How does a small helical protein hold a surface that mixes greasy side chains with charged ones? It must cover the first kind without stranding the second away from water or a partner. The target here is coatomer subunit zeta from Saponaria officinalis, and the binder is a 75-residue, three-helix minibinder.

Target: MAYRDLTPLVKNILLLDSEGKRVAVKYYSDDWGTHAAKLAYEKSVFTKTQKTNARTEAEITMFDNHIVIYKFVQDLHVFVTGGDDENELILDAVLQGFFDAVTLLLRNKVDKSEAL

Starting binder: NILLDLLAARMAEAAAKASPEDREKVERTYRQVSKIFLVFMKPFQEYLRKKANGEPVEEYPESSAEELNAMDDNQ

Co-folded model of the target and the binder:
């Protein structure tokens, strides 16, 4: 049996708007121990990635000993972060699943809110 | 749930392509992220509702963040 690390493979999942502000976030790791550290990370990853064209295919970047997989749709930027030793194909699958859900909600939810 | 089915499909595809040792990691990762998947989408659905209605989008809905981050890590 190889090392079994009980730490979650995914360290965070971020959904940011086109200005880099939080829409939804989940942090699994305590690598970001304070609210300020979380906000600083979000600003850094947004600033580093916003110039890329991650609309056709998901992109990968390395950031402070982390792998970040990300993809954009409309005004939304979806990010999945893992450790630099993680399998990026697994992280990509997570990203694609979250991205597909975001895309579906963009197409349907705006016109089909339960409020109407 | 249709949204969860989208995640499940991507993770199942990854499991089918993975080496035997990575397959266990795929399944563990799916269990990790599926636990919070629908709750994660709630603040996004609210964001979409506010945008559609022309309402101001709050900087960050603290209750949603605390709910997501306060969910148990492991059982």
């Amino acid at each position: 049996m190889a090392y079994r690390d009980l730490t979650p493979l995914v360290k965070n999942i971020l959904l940011l708007d086109s200005e880099g502000k939080r829409v939804a976030v989940k942090y699994y790791s305590d690598d970001w121990g304070t609210h300020a550290a979380k906000l600083a990370y979000e600003k850094s990853v947004f600033t580093k990635t916003q110039k890329t064209n991650a609309r056709t295919e998901a992109e990968i970047t390395m950031f402070d000993n982390h792998i970040v997989i990300y993809k954009f749709v409309q005004d939304l930027h979806v990010f999945v972060t893992g450790g630099d030793d993680e399998n990026e194909l697994i992280l990509d699958a997570v990203l694609q699943g979250f991205f597909d859900a975001v895309t579906l909600l963009l197409r349907n939810k705006v016109d089909k809110s339960e409020a109407l | 749930n249709i949204l969860l089915d989208l995640l499940a499909a991507r993770m199942a595809e990854a499991a089918a392509k993975a080496s035997p040792e990575d397959r266990e990691k795929v399944e563990r990762t799916y269990r990790q992220v599926s636990k919070i998947f629908l709750v994660f989408m709630k603040p996004f659905q609210e964001y979409l509702r506010k945008k559609a209605n022309g309402e101001p989008v709050e900087e960050y809905p603290e209750s949603s963040a605390e709910e997501l981050n306060a969910m148990d890590d492991n059982q």

All structures and outcomes here are computed predictions, not experimental measurements. Each mutant is compared with the baseline, the best design so far. Mutated positions belong to the binder, and the residues they contact belong to the target.

## Mutant 1

Binder L6 lies against target D100, A101 and L104, I36 against K26, and L48 against L105, while N69 grazes the surface. Is L6F/I36M/L48I/N69S predicted to improve binding?

No, it makes predicted binding worse. F6 and M36 keep the same partners, and I48 adds L106 and K109. Binder Q32 loses a backbone hydrogen bond to Y28, but the contacts offer no clear explanation.

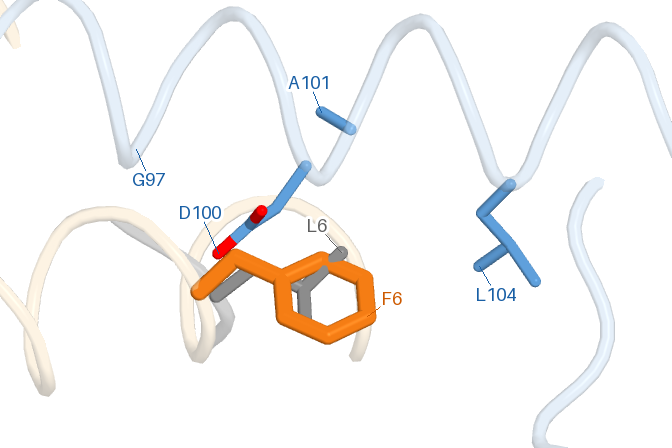
L6F beside target D100, A101 and L104, with the old side chain gray, the new one orange and target residues blue. The close-ups each come from a single predicted structure, whose polar contacts are dashed; the text goes by what most predictions agree on, which may be fewer bonds.

## Mutant 2

Binder D22 hydrogen-bonds to target N87, and N74 has no lasting partner. Does L6F/D22H/N69E/N74M render the binder less effective in the model?

Yes, less effective. F6 again gains nothing, H22 only brushes N87 and I90, and E69 and M74 make no stable contact. The missing hydrogen bond may contribute.

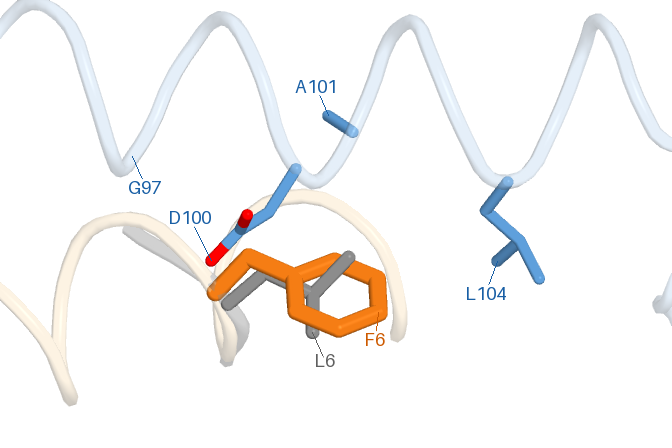
L6F with target G97, D100, A101 and L104.

## Mutant 3

On helix 1, L3 and L6 touch target L104, and R10 forms a salt bridge with D100. On helix 2, M41 covers F98, A101, V102 and L105. Say we engineer in L3F/L6Y/R10V/M41D: predicted gain, loss or no real change?

A large loss. F3 trades L104 for F98, V10 cannot form the bridge, and D41 disengages. A carboxylate probably suits that greasy patch poorly.

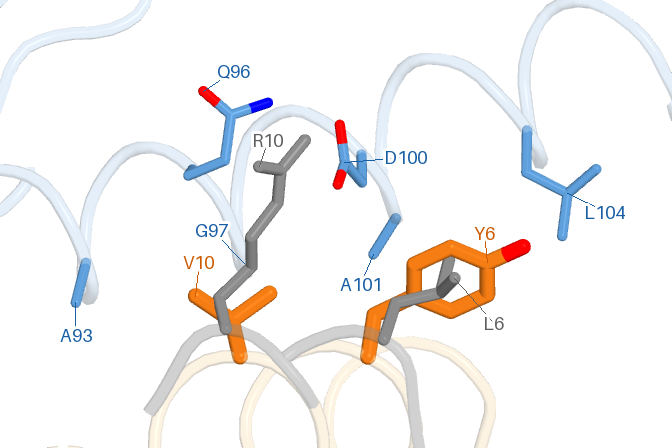
R10V and L6Y near target Q96, D100 and L104.

## Mutant 4

Binder L7 rests on target G97 and F98, Y47 on V23 and L76, and D22 bonds to N87. Good or bad for predicted binding: L7I/D22T/Y47M?

Bad. I7 keeps its partners, but T22 swaps the hydrogen bond for contact with I90, and M47 lets go of L76. Either lost interaction could matter.

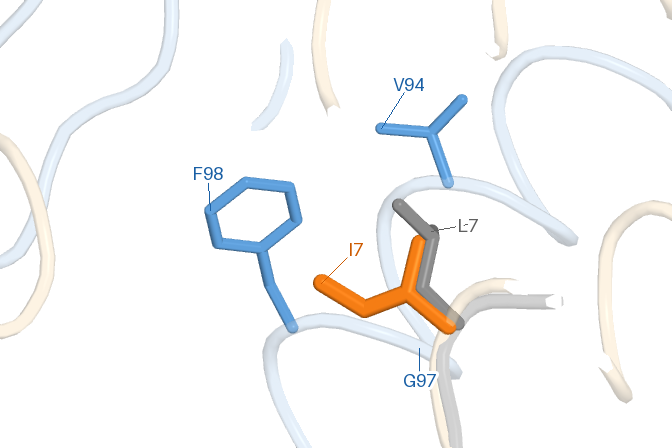
L7I with target V94, G97 and F98.

## Mutant 5

Binder R10 pairs with target D100, K25 touches L9 and I90, and Q45 and L48 meet L105. Which label fits the predicted binding of R10K/K25Y/Q45N/L48M: gain, loss or neutral?

Loss, and a large one. K10 keeps the charge but loses the bridge, so arginine's reach or shape may matter. N45 and M48 both leave L105, and packing around F98 thins.

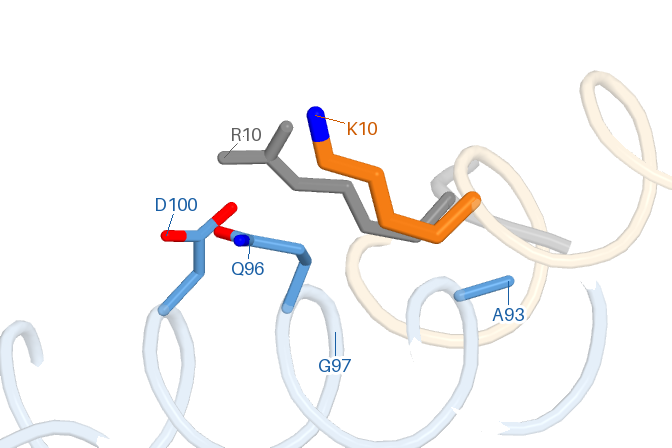
R10K with target A93, Q96, G97 and D100.

## Mutant 6

Binder F40 nestles among target I13, L15, A24, V25, K26 and F98. R28 skims T7 and L9, and L48 touches L105. Should R28M/F40L/L48G improve binding?

No, predicted binding worsens. L40 gives up I13, L15 and V25, while M28 and G48 hold nothing. Leucine likely underfills the space the ring occupied.

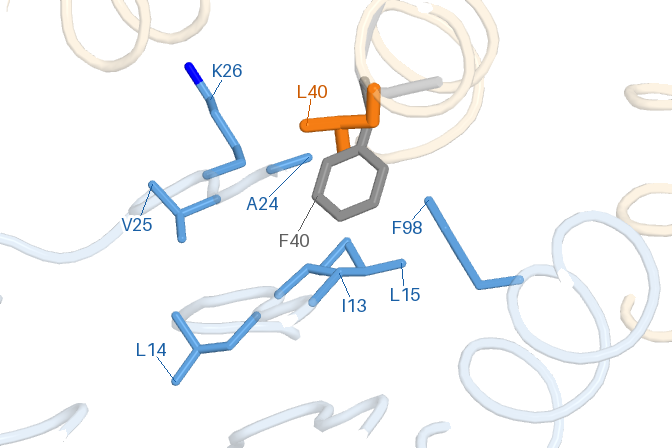
F40L among target I13, L15, V25 and F98.

## Mutant 7

Binder Q32 hydrogen-bonds to target V10's backbone and to Y28, L68's backbone bonds to K26, and F40 fills its pocket. Is Q32A/F40M/L68M expected to make the binder less effective?

Yes. A32 retains only its backbone bond to Y28, M40 misses L15, and M68 detaches. Methionine seems an incomplete substitute for the ring, though the lost hydrogen bonds may also count.

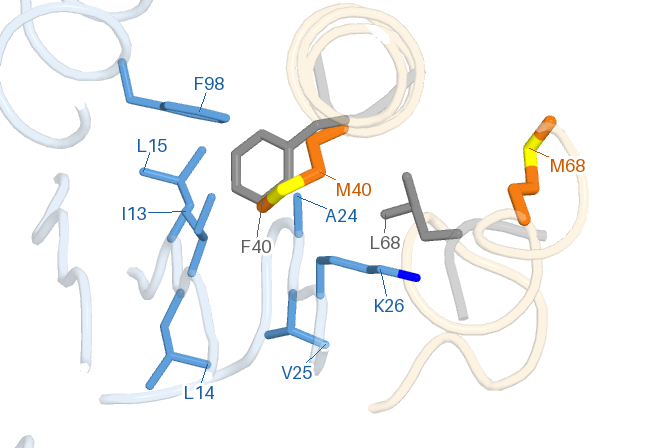
F40M and L68M near target I13, L15, K26 and F98.

## Mutant 8

Binder M11 lies on target A93 and V94, R28 is peripheral, and R10 and Q32 make polar links. Suppose we introduce R10Q/M11R/R28K/Q32M: does computed binding rise, fall or hold?

It falls sharply. The binder cannot be placed reliably, so no contacts can be read. Removing polar links while charging a nonpolar contact is a plausible cause.

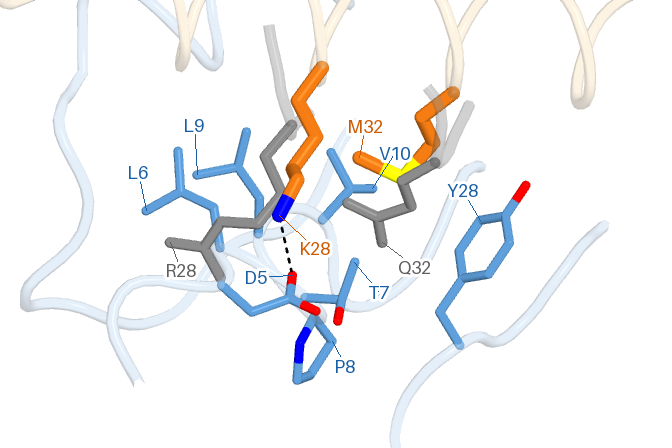
Q32M and R28K near target P8, L9, V10 and Y28.

## Mutant 9

Binder L6 and R10 both meet target D100, whereas A52 and N69 contribute little contact. Is L6R/R10N/A52I/N69L good or bad for modelled binding?

Very bad. N10 touches only Q96, and R6 merely grazes D100 and L104. An arginine one turn away apparently cannot replace the bridge.

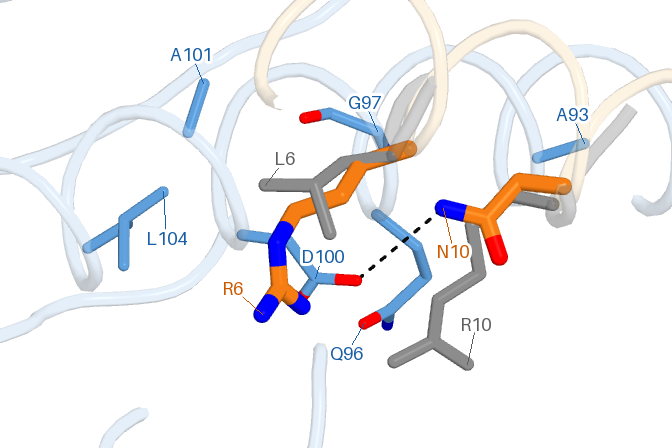
R10N and L6R near target Q96, D100 and L104.

## Mutant 10

Binder L3 touches target A101, L104 and L105, while V33, F40 and M41 surround F98. Would you label L3M/V33L/F40M/M41I a predicted gain, loss or neutral change?

Loss. M3 drops L104, L33 shifts to Y28 and V94, M40 again misses L15, and I41 releases A101 and V102. All remain hydrophobic, which suggests that shape matters too.

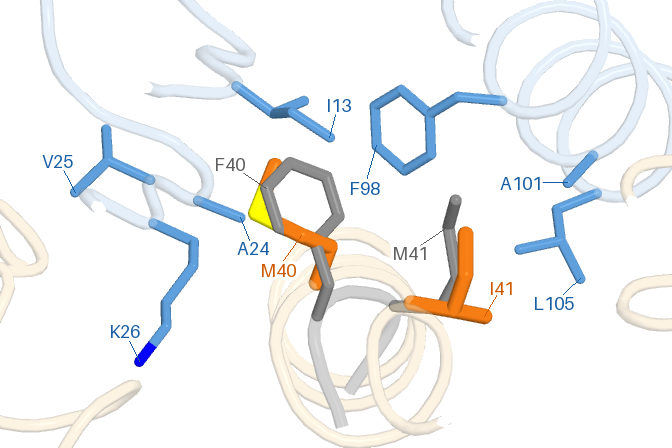
F40M and M41I with target I13, F98, A101 and L105.

## Mutant 11

Binder F37 sits on target F98 and A101, while E58, P61 and A70 on helix 3 have no lasting partners. Is F37L/E58D/P61I/A70S predicted to improve binding?

Yes, and it becomes the baseline. L37 keeps F98, D58 forms a salt bridge with K21, and I61 settles on R22 and V23. The unchanged binder E62 also pairs with R22. Recruiting helix 3 likely helps, though no single mutation can take the credit.

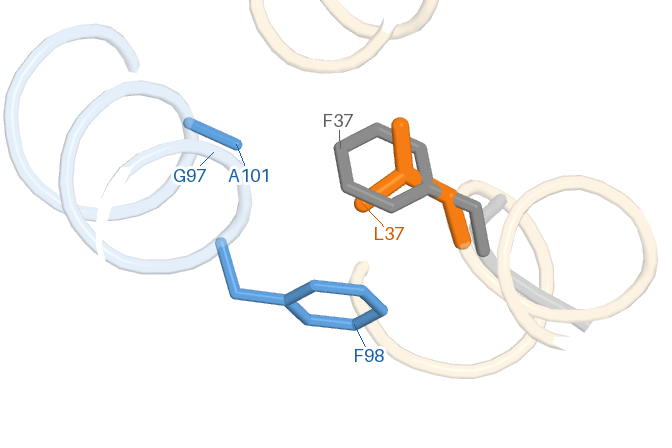
F37L with target G97, F98 and A101.

## Mutant 12

Binder F44 contacts target L15, L76, V102, L105 and L106, while D58 and E62 pair with K21 and R22. Does F44L/D58G/E62F leave the binder less effective in the model?

Yes. L44 no longer reaches L106, and both bridges disappear, although F62 rests on R22 and H35. Packing probably cannot repay the lost charge pairs and smaller anchor.

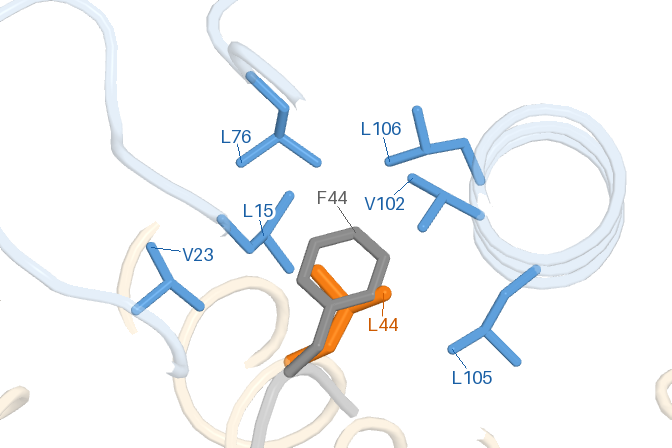
F44L among target L15, L76, V102 and L106.

## Mutant 13

Binder L7 touches target G97 and F98, Q45 touches L105, I61 covers R22 and V23, and D73 bridges to K26. Say we build L7F/Q45E/I61M/D73S: predicted gain, loss or no real change?

A large loss. F7 keeps its partners, but E45 loosens, M61 and S73 disengage, and binder L68 leaves K26. Helix 3 appears to lose much of its grip.

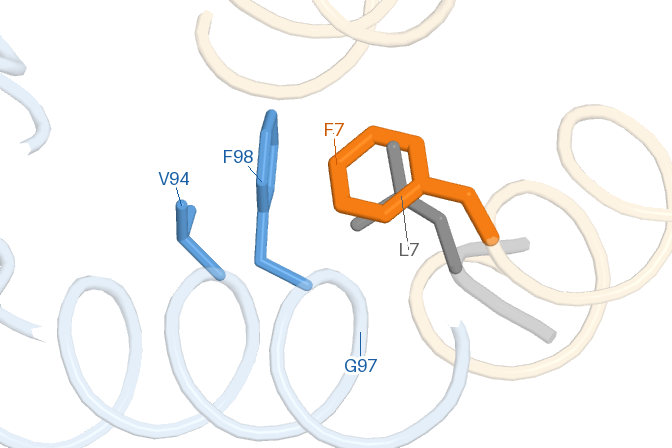
L7F with target V94, G97 and F98.

## Mutant 14

Binder R10 holds target D100, Q32 bonds to V10's backbone, and I61 lies on R22 and V23. Good or bad for predicted binding: R10Y/Q32F/I61E?

Very bad, and the binder shifts position. Y10 only skims Q96 and D100, F32 packs on V10, Y28 and V94 without hydrogen bonding, and E61 detaches. Disturbing all three helices may unseat it.

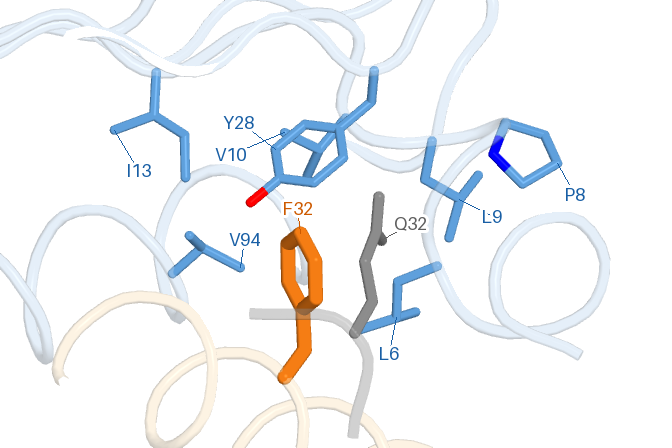
Q32F near target V10, Y28 and V94.

## Mutant 15

Binder R10 and E62 bridge to target D100 and R22, F44 reaches L106, and I61 covers R22 and V23. Is R10E/F44L/I61Y/E62R best labelled a predicted gain, loss or neutral change?

Loss. E10 puts like charge beside D100, R62 disengages, and L44 again misses L106. Y61 adds D17 and K21, perhaps cushioning the damage, since the other R10 replacements accompany larger losses.

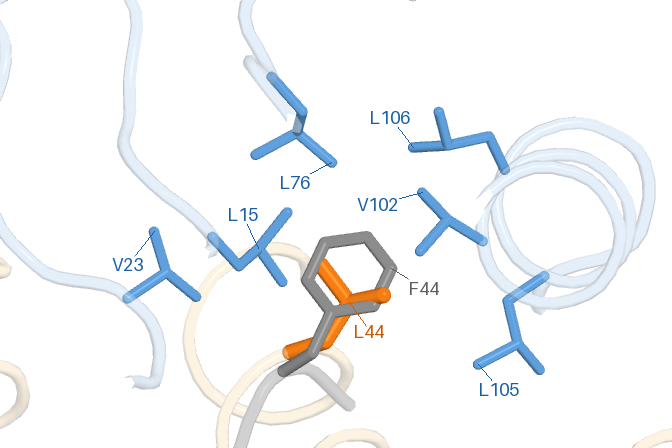
F44L with target L15, V102, L105 and L106.

## Mutant 16

Binder F40 and F44 share target L15 in a hydrophobic groove, and A65 brushes R22 and V25. Should F40Y/F44Y/A65E improve binding?

No, predicted binding is far worse. Y40 loses all stable contact, whereas Y44 keeps most partners and E65 stays peripheral. The pocket around binder position 40 probably cannot accommodate a hydroxyl.

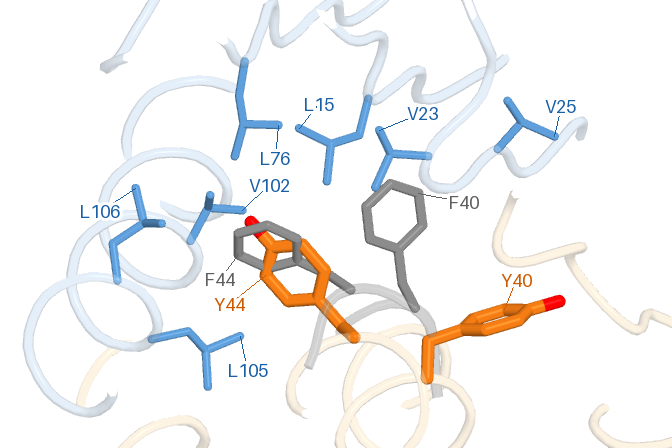
F44Y and F40Y near target L15, V25, L76 and V102.

## Mutant 17

Binder V39 has no lasting partner, P43 grazes target V23 and A24, and N69 hydrogen-bonds to the backbone of V25 and Y27. Is V39P/P43F/N69D expected to render the binder less effective?

No, more effective, and it becomes the baseline. D69 trades those bonds for a salt bridge with K38, and binder F44 regains V23, though D73 loses its bridge to K26. The new charge pair may help. P39 and F43 make no stable contact, but moving the proline could reshape helix 2.

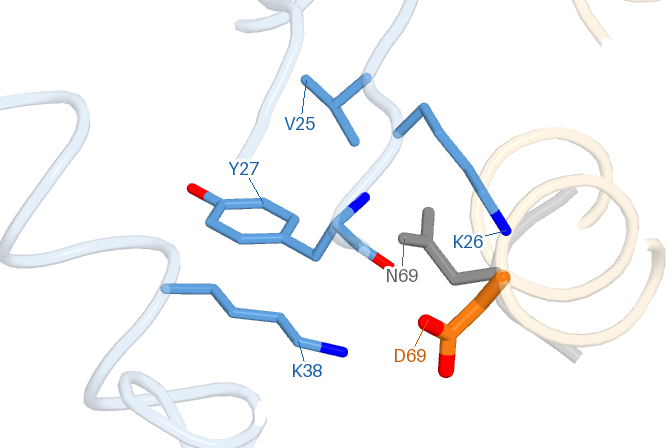
N69D with target V25, K26, Y27 and K38.

## Mutant 18

Binder I2 touches target L104, M11 touches A93 and V94, and V26 touches I90. Say we engineer in I2R/M11R/V26R: predicted gain, loss or no real change?

A large loss. R2 and R26 keep their partners, but R11 comes away and binder L7 leaves F98. These nonpolar spots likely offer arginine's charge little compensation.

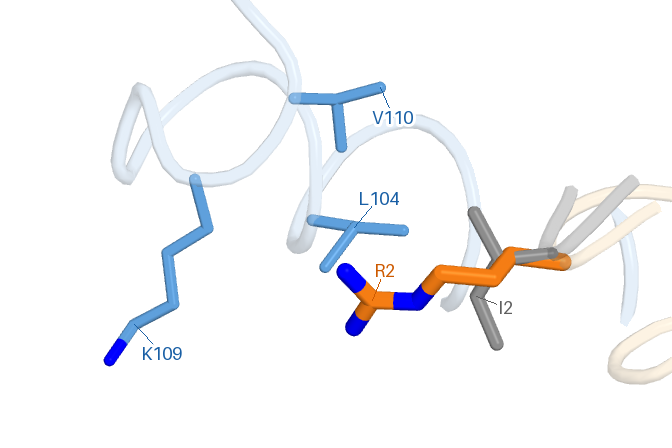
I2R with target L104, K109 and V110.

## What the target wants

The best design is mutant 17, predicted to bind far better than the start. It carries F37L, V39P, P43F, E58D, P61I, N69D and A70S.

Final binder: NILLDLLAARMAEAAAKASPEDREKVERTYRQVSKILLPFMKFFQEYLRKKANGEPVDEYIESSAEELDSMDDNQ

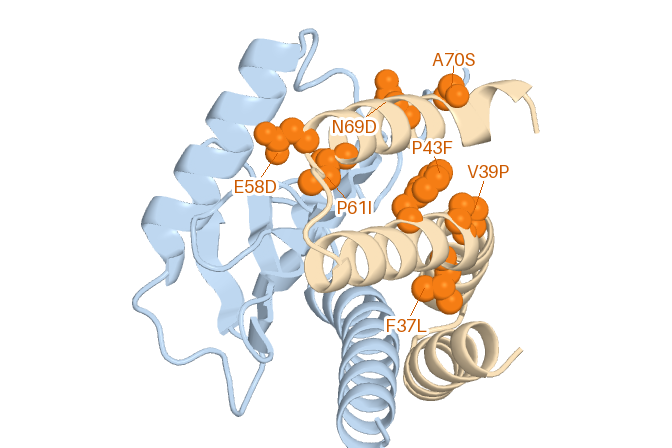
The final complex, with the target pale blue, the binder pale orange and side chains that differ from the start as orange spheres.

Mutations come in groups, so individual preferences are inferred. The predictions favor a hydrophobic center on binder helix 2: phenylalanine at 40 and 44 around target L15, and methionine at 41 across F98, A101, V102 and L105. Nonpolar binder residues at 3, 7, 11, 26, 33 and 37 surround it.

At the rim, they favor binder R10 against target D100, and hydrogen bonds from D22 to N87 and from Q32 to V10's backbone. Helix 3 does best with I61 on target R22 and V23, and with acids at 58, 62 and 69 facing K21, R22 and K38.

They disfavor shrinking either central phenylalanine, adding a hydroxyl at binder position 40, putting charge at 11 or 41, and replacing R10, even with lysine.